Side-chain replacements in a nanobody against a Faecalibaculum rodentium peptidase domain protein

The target is the peptidase S24/S26A/S26B/S26C domain-containing protein of Faecalibaculum rodentium.

Target sequence: MDEVRGEYYPMDSSIHADFCLRAQGDSMTGARIYDGDIIFIQSSPVVENGQIAAVAVDDEATLKYFYQYGDTVVLRPANAKYEEMTYSREDLDHLRILGRAVAFQSGL

Starting nanobody, numbered sequentially along the chain: QVQLQESGGGLVQPGGSLRLSCSASGSGLSIEMMGWYRQALGKQRELVANITVGGTTNYIDSVKGRFTISRDNAKNMVYLQMNSLKPEDTAVYFCNAFGYGTGGDRTARTYWGQGTQVTVSS

Backbone model:
Amino acid sequence: MDEVRGEYYPMDSSIHADFCLRAQGDSMTGARIYDGDIIFIQSSPVVENGQIAAVAVDDEATLKYFYQYGDTVVLRPANAKYEEMTYSREDLDHLRILGRAVAFQSGL
Amino acid sequence: QVQLQESGGGLVQPGGSLRLSCSASGSGLSIEMMGWYRQALGKQRELVANITVGGTTNYIDSVKGRFTISRDNAKNMVYLQMNSLKPEDTAVYFCNAFGYGTGGDRTARTYWGQGTQVTVSS
Repeated sequence: MDEVRGEYYPMDSSIHADFCLRAQGDSMTGARIYDGDIIFIQSSPVVENGQIAAVAVDDEATLKYFYQYGDTVVLRPANAKYEEMTYSREDLDHLRILGRAVAFQSGL
Repeated sequence: QVQLQESGGGLVQPGGSLRLSCSASGSGLSIEMMGWYRQALGKQRELVANITVGGTTNYIDSVKGRFTISRDNAKNMVYLQMNSLKPEDTAVYFCNAFGYGTGGDRTARTYWGQGTQVTVSS
């Protein structure tokens, strides 16, 4: 089960985040985001192509690369063992953009 | 289990005002963001405004300067003050919340109310 949790975390004042999510699983390891990492999210209804977005898919939050081409949205994992998800105009009610990832914290 | 309850919809003339309210209830609820979407007849649901627990707001361009979103974190309430209403604002308005559910399930999810009708007509 993917879990995400709001969490305040002190960071450089140049980083503006509204909430945090904790990554679960390995779908974004190609972006250097690993299981247990804390992802800082800035609330925004707009995400540019190639950014990592927090998106509710069928009302569950997930973290993916975001691309939009006209009426088509692609959510792409950063791990080749997972398939990307493509949504057309009729499918957009399945998606809600929560914001964009602006920083993450990894443990070593 | 999270339940959202909207109120405040109705029929108004152009230029009028309405204030929508939405309460969120549920055991163990941590809500990071609340907001309003609307769906006009024959159209897809669109964001109107949202607000985070920390007070960050987002609005679509067509409502900026006319609508004001606010929240009372202690009561898990969100409000949408709608001023200078226009016929194109006619829609069903849905409350939305993003956060964690009740019980043992801590998946971050969005939740929806049943909607309240706003009709702006002369």

All structures and binding outcomes here are computed predictions, with none measured.

Step 1. F98L replaces a phenylalanine in the binder's CDR3 loop that rests against target Phe19, Ala61 and Leu98. Predicted affinity is higher, and the variant becomes the parent, the design on which further replacements are made. The new leucine keeps target Phe19 and Leu98, while binder Gln44 gains a hydrogen bond to the backbone of target Glu90 and binder Arg106 a salt bridge to target Asp35. A somewhat smaller hydrophobic side chain may let the nanobody settle more comfortably.

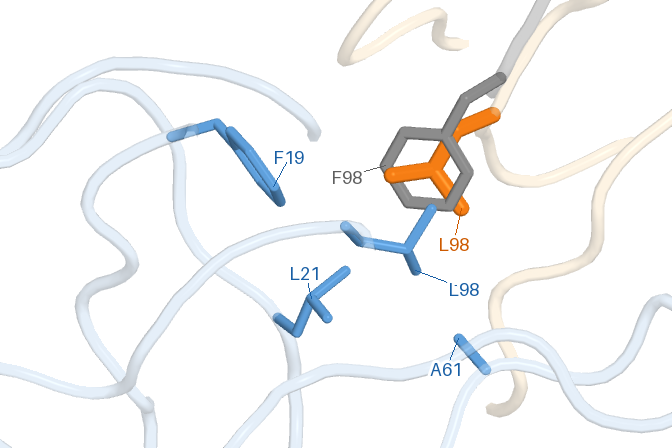
F98L beside target Phe19, Leu21, Ala61 and Leu98, with the old side chain gray, the new one orange and target residues blue. These views use one predicted model apiece and draw its polar contacts as dashes; the description keeps to bonds found in a majority of the models.

Step 2. T110L changes a CDR3 threonine that touches target Asp59 and hydrogen-bonds to it through both backbone and side chain. The variant is predicted to bind more tightly and is carried forward. Leucine gives up the side-chain bond but keeps the backbone one, and it reaches target Ala56, Arg96 and Leu98. Burying more nonpolar surface probably outweighs the lost polar contact.

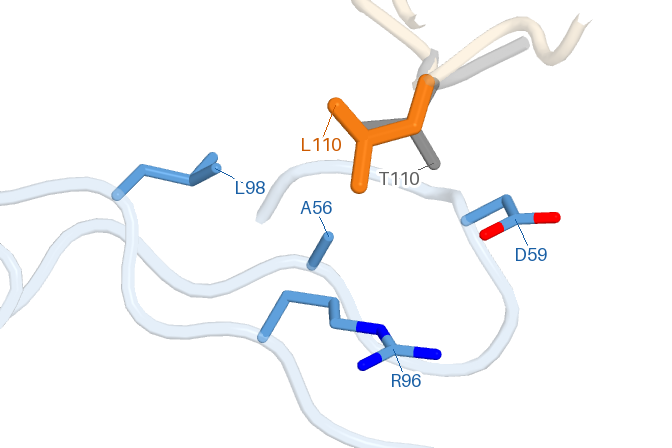
T110L with target Ala56, Asp59, Arg96 and Leu98.

Step 3. L110V shortens the binder leucine lying among target Ala56, Asp59, Arg96 and Leu98. Predicted affinity is lower, so the parent stays. Valine holds on to Asp59 alone. Shaped much like the original threonine, it seems too short to reach the rest of the patch, however hydrophobic it is.

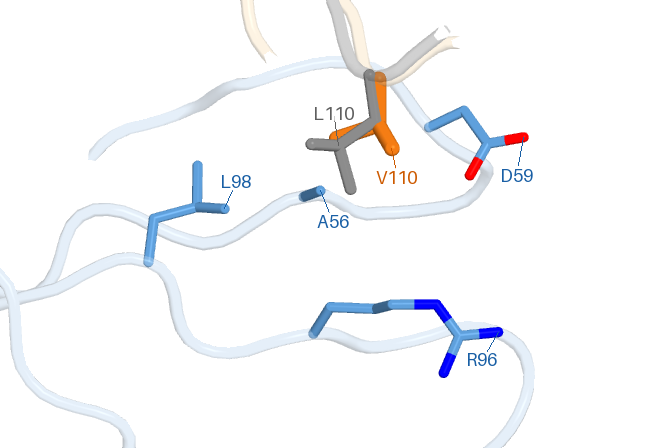
L110V with target Ala56, Asp59, Arg96 and Leu98.

Step 4. L110F puts an aromatic ring in place of the same leucine, against the same target patch. This design is predicted to bind far more weakly and is dropped. Phenylalanine touches all of leucine's partners, although binder Arg45 loses a hydrogen bond to target Arg96 and binder Glu32 gains one to target Cys20. These contacts do not explain so large a fall; the rigid ring may simply fit poorly.

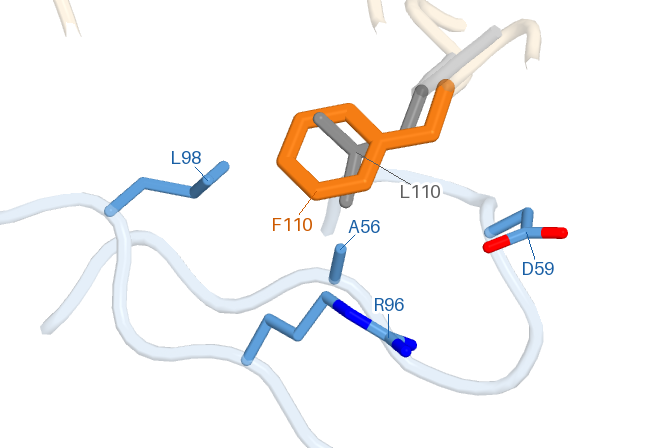
L110F among target Ala56, Asp59, Arg96 and Leu98.

Step 5. Y100L/L110I removes a CDR3 tyrosine that hydrogen-bonds to the backbone of target Arg22, and swaps the leucine on the target's Ala56 patch for its isomer. Predicted affinity is far lower, and neither replacement is kept. The nanobody cannot be placed reliably, so there are no new contacts to read. Isoleucine branches next to the backbone, as valine and threonine do, which may be unfavorable here, but losing the tyrosine could also be responsible.

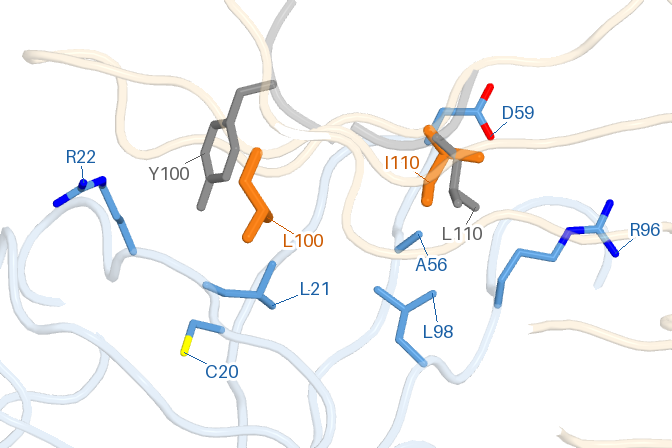
Y100L/L110I laid onto the parent's pose, near target Leu21, Arg22, Ala56, Asp59 and Leu98.

Step 6. R106E reverses the charge of a CDR3 residue that leans on target Gln24. Predicted affinity is about the same, and the parent is retained. Glutamate only grazes Gln24, and binder Met33 loses touch with target Phe19. That opposite charges fare alike suggests that neither contributes much in this arrangement of the loop.

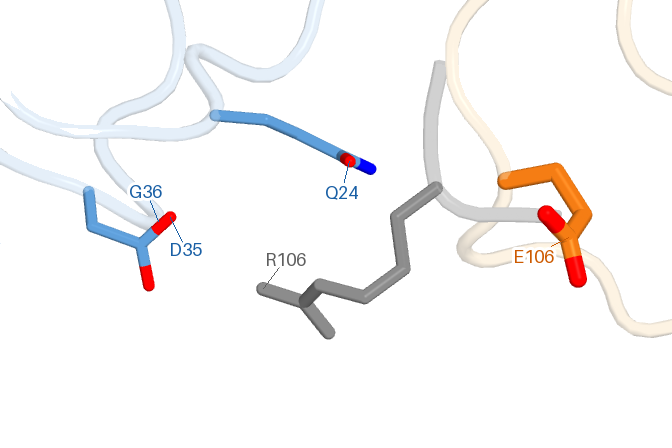
R106E with target Gln24, Asp35 and Gly36.

Step 7. L98A trims the binder leucine that contacts target Phe19 and Leu98 to a methyl side chain. The variant is predicted to bind much more weakly and is set aside. No dependable pose emerges. Taken with step 1, this suggests that the site needs a particular amount of hydrophobic bulk, with alanine supplying too little and phenylalanine more than is ideal.

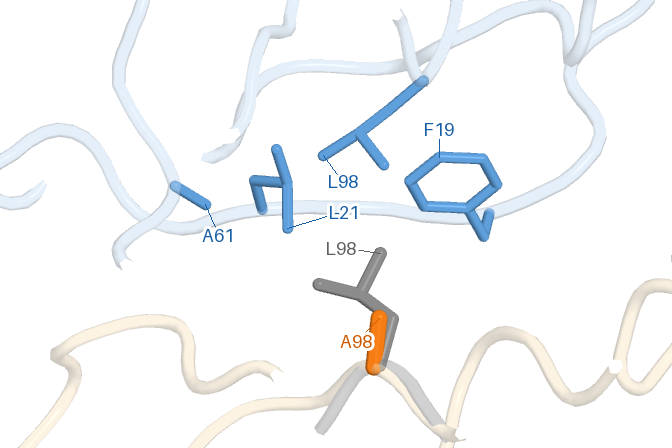
L98A laid onto the parent's pose, beside target Phe19, Leu21, Ala61 and Leu98.

Step 8. Y100W/A108G alters two CDR3 residues, the tyrosine bonded to the backbone of target Arg22 and an alanine paired backbone to backbone with target Ala61. Predicted affinity is lower, leaving the parent in place. Tryptophan trades the Arg22 bond for contact with target Met1 and Leu21, while glycine preserves the Ala61 pairing. The cost could come from the lost bond or from glycine's flexibility, which makes a loop harder to order.

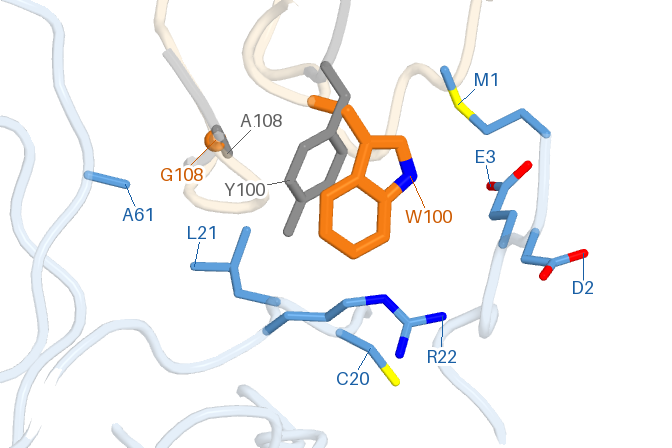
Y100W/A108G with target Met1, Leu21, Arg22 and Ala61.

Step 9. A108E/L110I puts a charge on the binder alanine paired with target Ala61 and again replaces the leucine on the Ala56 patch. Binding is predicted to be far weaker, and the pair is discarded. The modelled complex is too uncertain to interpret. Isoleucine is a suspect because step 5 shares it, but it is not tested alone, and a glutamate near target Asp59 and Glu60 could also be repelled.

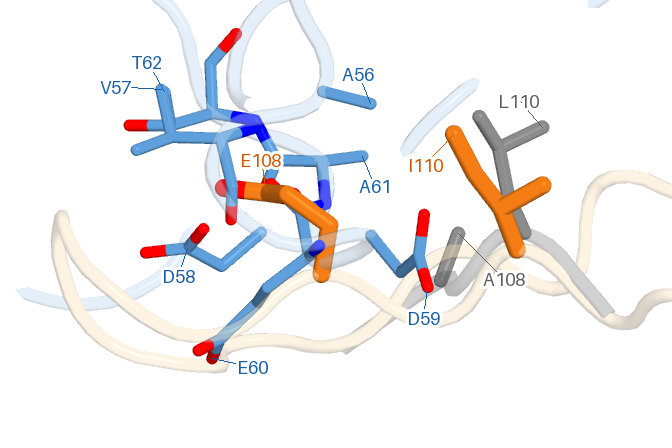
A108E/L110I laid onto the parent's pose, along target residues Ala56 to Thr62.

Step 10. E32L/T56S changes a CDR1 glutamate lying against target Phe19 and a CDR2 threonine that touches and hydrogen-bonds to target Asp18. The design is predicted to bind more tightly and becomes the parent. Leucine stays on Phe19, serine bonds to target His16 as well as Asp18, and binder Met33 leaves target Leu98. An aromatic ring plausibly prefers a nonpolar neighbor to a carboxylate, though either replacement could supply the gain.

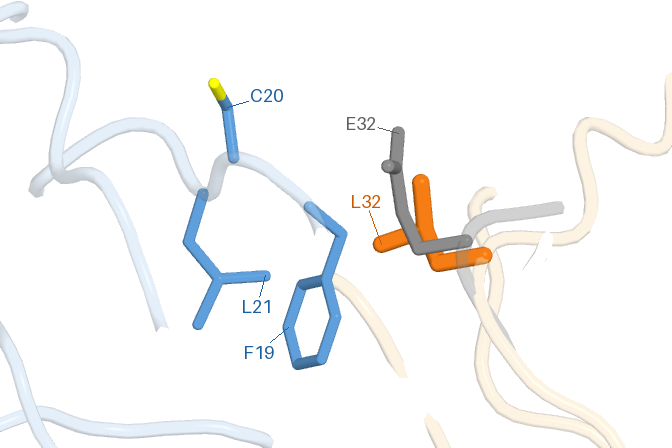
E32L beside target Phe19, Cys20 and Leu21.

Step 11. R106I/T107Q replaces neighbors in CDR3, an arginine that now only brushes target Gln24 and a threonine resting on target Glu60. Predicted affinity is higher, and both are carried forward. Isoleucine nestles among target Leu21, Arg22, Ala23, Ala61, Thr62 and Leu63, pairing its backbone with Ala61. Glutamine pairs with the backbone of target Arg22 and hydrogen-bonds to Gln24. Binder Tyr100 loses its Arg22 bond, but binder Thr102 and Gly103 gain backbone bonds to target Gln24 and Glu60, respectively, and binder Leu32 reaches target Leu21. The loop appears to reseat around a hydrophobic anchor, although the two replacements cannot be credited separately.

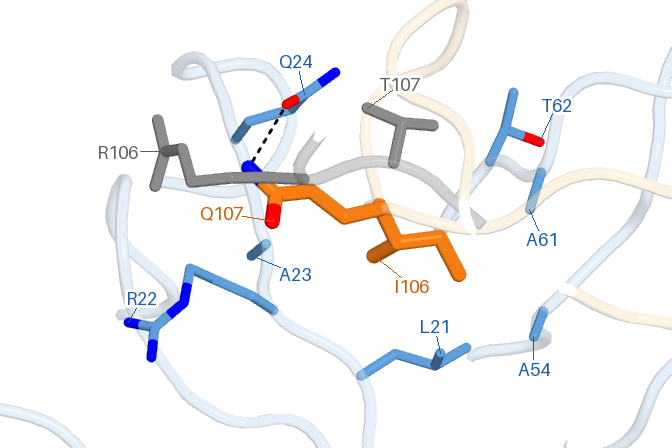
R106I/T107Q with the old binder laid onto the new pose, near target Leu21 to Gln24, Ala61 and Thr62.

Step 12. G103L/R109G changes the CDR3 glycine whose backbone bonds to target Glu60 and an arginine that forms salt bridges with target Asp59 and Glu60. The variant is predicted to bind far more weakly, so the parent stands. Leucine finds no stable partner, the new glycine only skims the target, and binder Thr102 and Gly104 lose their bonds to target Gln24. Lost charge pairing and a disturbed loop are both plausible causes.

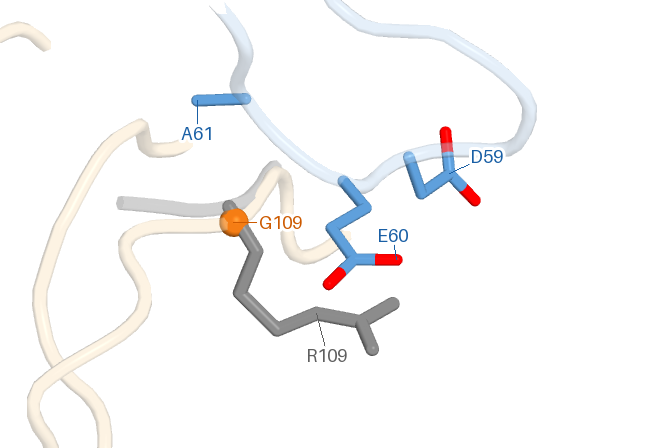
R109G with target Asp59, Glu60 and Ala61.

Step 13. I106F/L110R enlarges the binder isoleucine seated between the target's Leu21 and Ala61 strands, and substitutes a charged residue for the leucine on the Ala56 patch. Predicted affinity is much lower, and neither is adopted. Without a trustworthy pose the reasons are conjecture: the ring may crowd its site, or arginine may sit badly on nonpolar surface next to target Arg96.

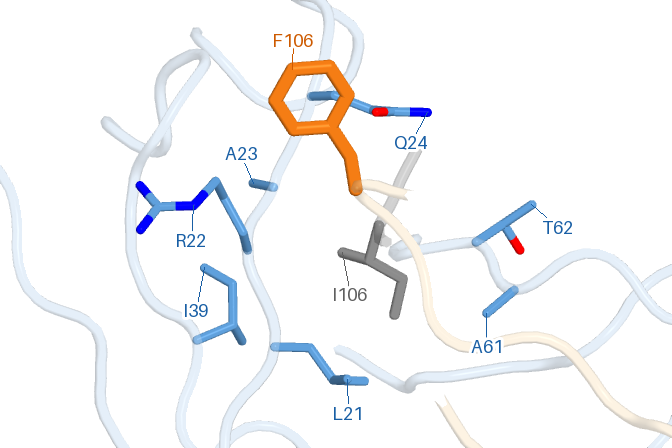
I106F laid onto the parent's pose, among target Leu21 to Gln24, Ile39, Ala61 and Thr62.

Step 14. T52V/I106E replaces a CDR2 threonine touching target Asp18, along with that same isoleucine between the strands. This pair is predicted to bind more weakly and is not kept. Valine still touches Asp18, whereas glutamate makes only a backbone bond to target Gln24, and the surrounding contacts gained in step 11 disappear. The cost of burying a charge is the likelier explanation, though valine's share is unknown.

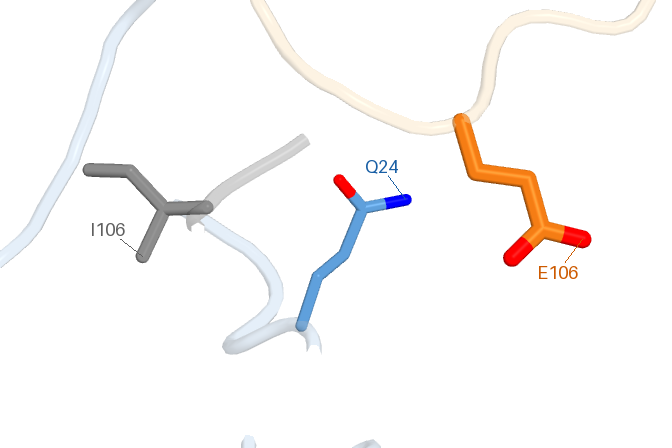
I106E with the old binder laid onto the new pose, beside target Gln24.

Step 15. G103S/D105R alters the binder glycine bonded to target Glu60 and a well-connected CDR3 aspartate. That aspartate pairs its backbone with target Gln24 and Ala61, hydrogen-bonds to Ser27 and the Leu63 backbone, touches Thr62 and forms a salt bridge with Lys64. Predicted affinity is lower, and the parent remains. Arginine exchanges this whole network for a salt bridge to target Glu60, while serine makes no lasting contact. Either replacement might unseat the loop.

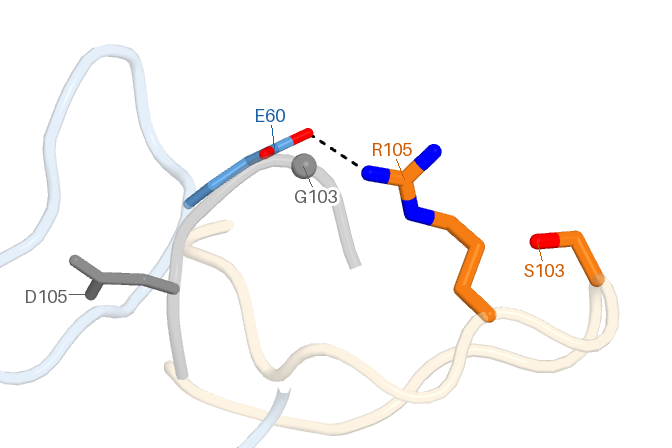
G103S/D105R with the old binder laid onto the new pose, beside target Glu60.

Step 16. D105S changes only that aspartate, the partner of target Ser27, Leu63 and Lys64. The design is predicted to bind more weakly and is dropped. Serine has no consistent contact, and binder Leu32, Thr102 and Gly103 lose what they gained in step 11. Because this replacement comes alone, it suggests more directly that the carboxylate helps hold the whole loop in position.

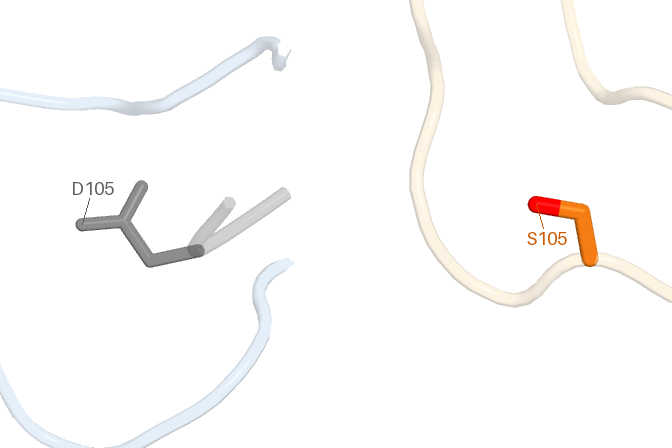
D105S with the old binder laid onto the new pose and no target residue near enough to draw.

Step 17. N58H replaces a CDR2 asparagine that hydrogen-bonds to target Ser43 and lies against Pro45. Predicted affinity is essentially unchanged, so the parent keeps asparagine. Histidine retains the Pro45 contact without the hydrogen bond, which implies that this bond adds little or that the ring compensates.

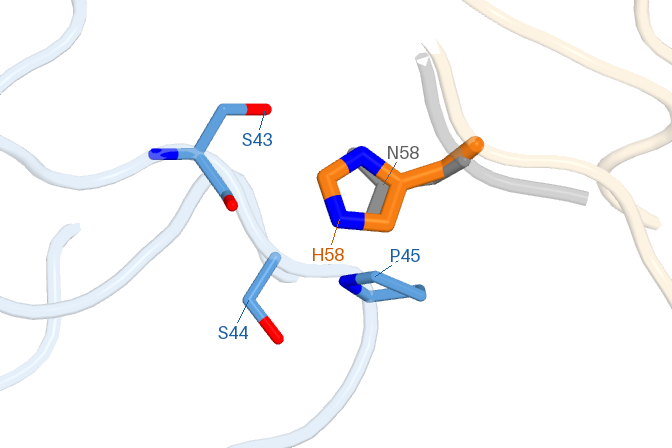
N58H with target Ser43, Ser44 and Pro45.

The best design overall is the parent formed in step 11, carrying E32L/T56S/F98L/R106I/T107Q/T110L. Its predicted affinity is far higher than that of the starting nanobody, and its interface is modelled with confidence.

Final sequence: QVQLQESGGGLVQPGGSLRLSCSASGSGLSILMMGWYRQALGKQRELVANITVGGSTNYIDSVKGRFTISRDNAKNMVYLQMNSLKPEDTAVYFCNALGYGTGGDIQARLYWGQGTQVTVSS

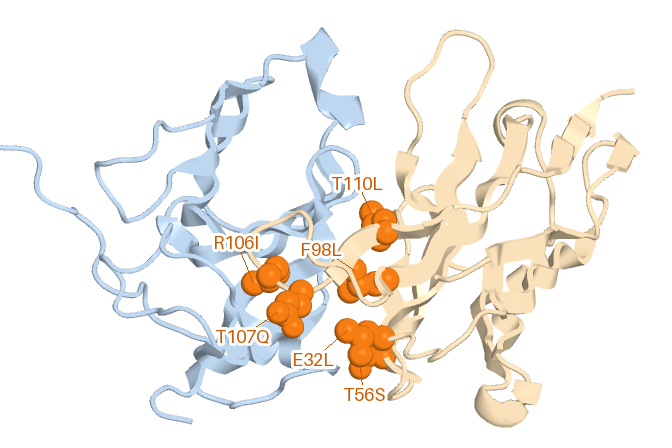
The whole final complex, with the target pale blue, the binder pale orange and side chains that differ from the start as orange spheres.

Against this target, the predictions favor a CDR3 anchored by medium-sized aliphatic side chains. Leucine at binder position 98 covers target Phe19 and Leu98, and leucine at 110 spans the patch around target Ala56; single replacements support both. Isoleucine at 106 fits between the target's Leu21 and Ala61 strands, though its benefit is seen only together with glutamine at 107. Likewise, leucine at 32, facing target Phe19, is favored jointly with serine at 56.

Around these anchors, the predictions favor keeping binder Asp105 for its network with target Ser27, Leu63 and Lys64, along with backbone pairing to target Arg22, Gln24, Asp59 and Ala61. Paired replacements suggest, less firmly, keeping binder Gly103 and a positive Arg109 opposite target Asp59 and Glu60, while binder position 58 tolerates histidine. The clearest things to avoid are too little or too much bulk at binder positions 98 and 110 and loss of the carboxylate at 105. Charged side chains at the seated positions 106 and 110 are probably unfavorable as well.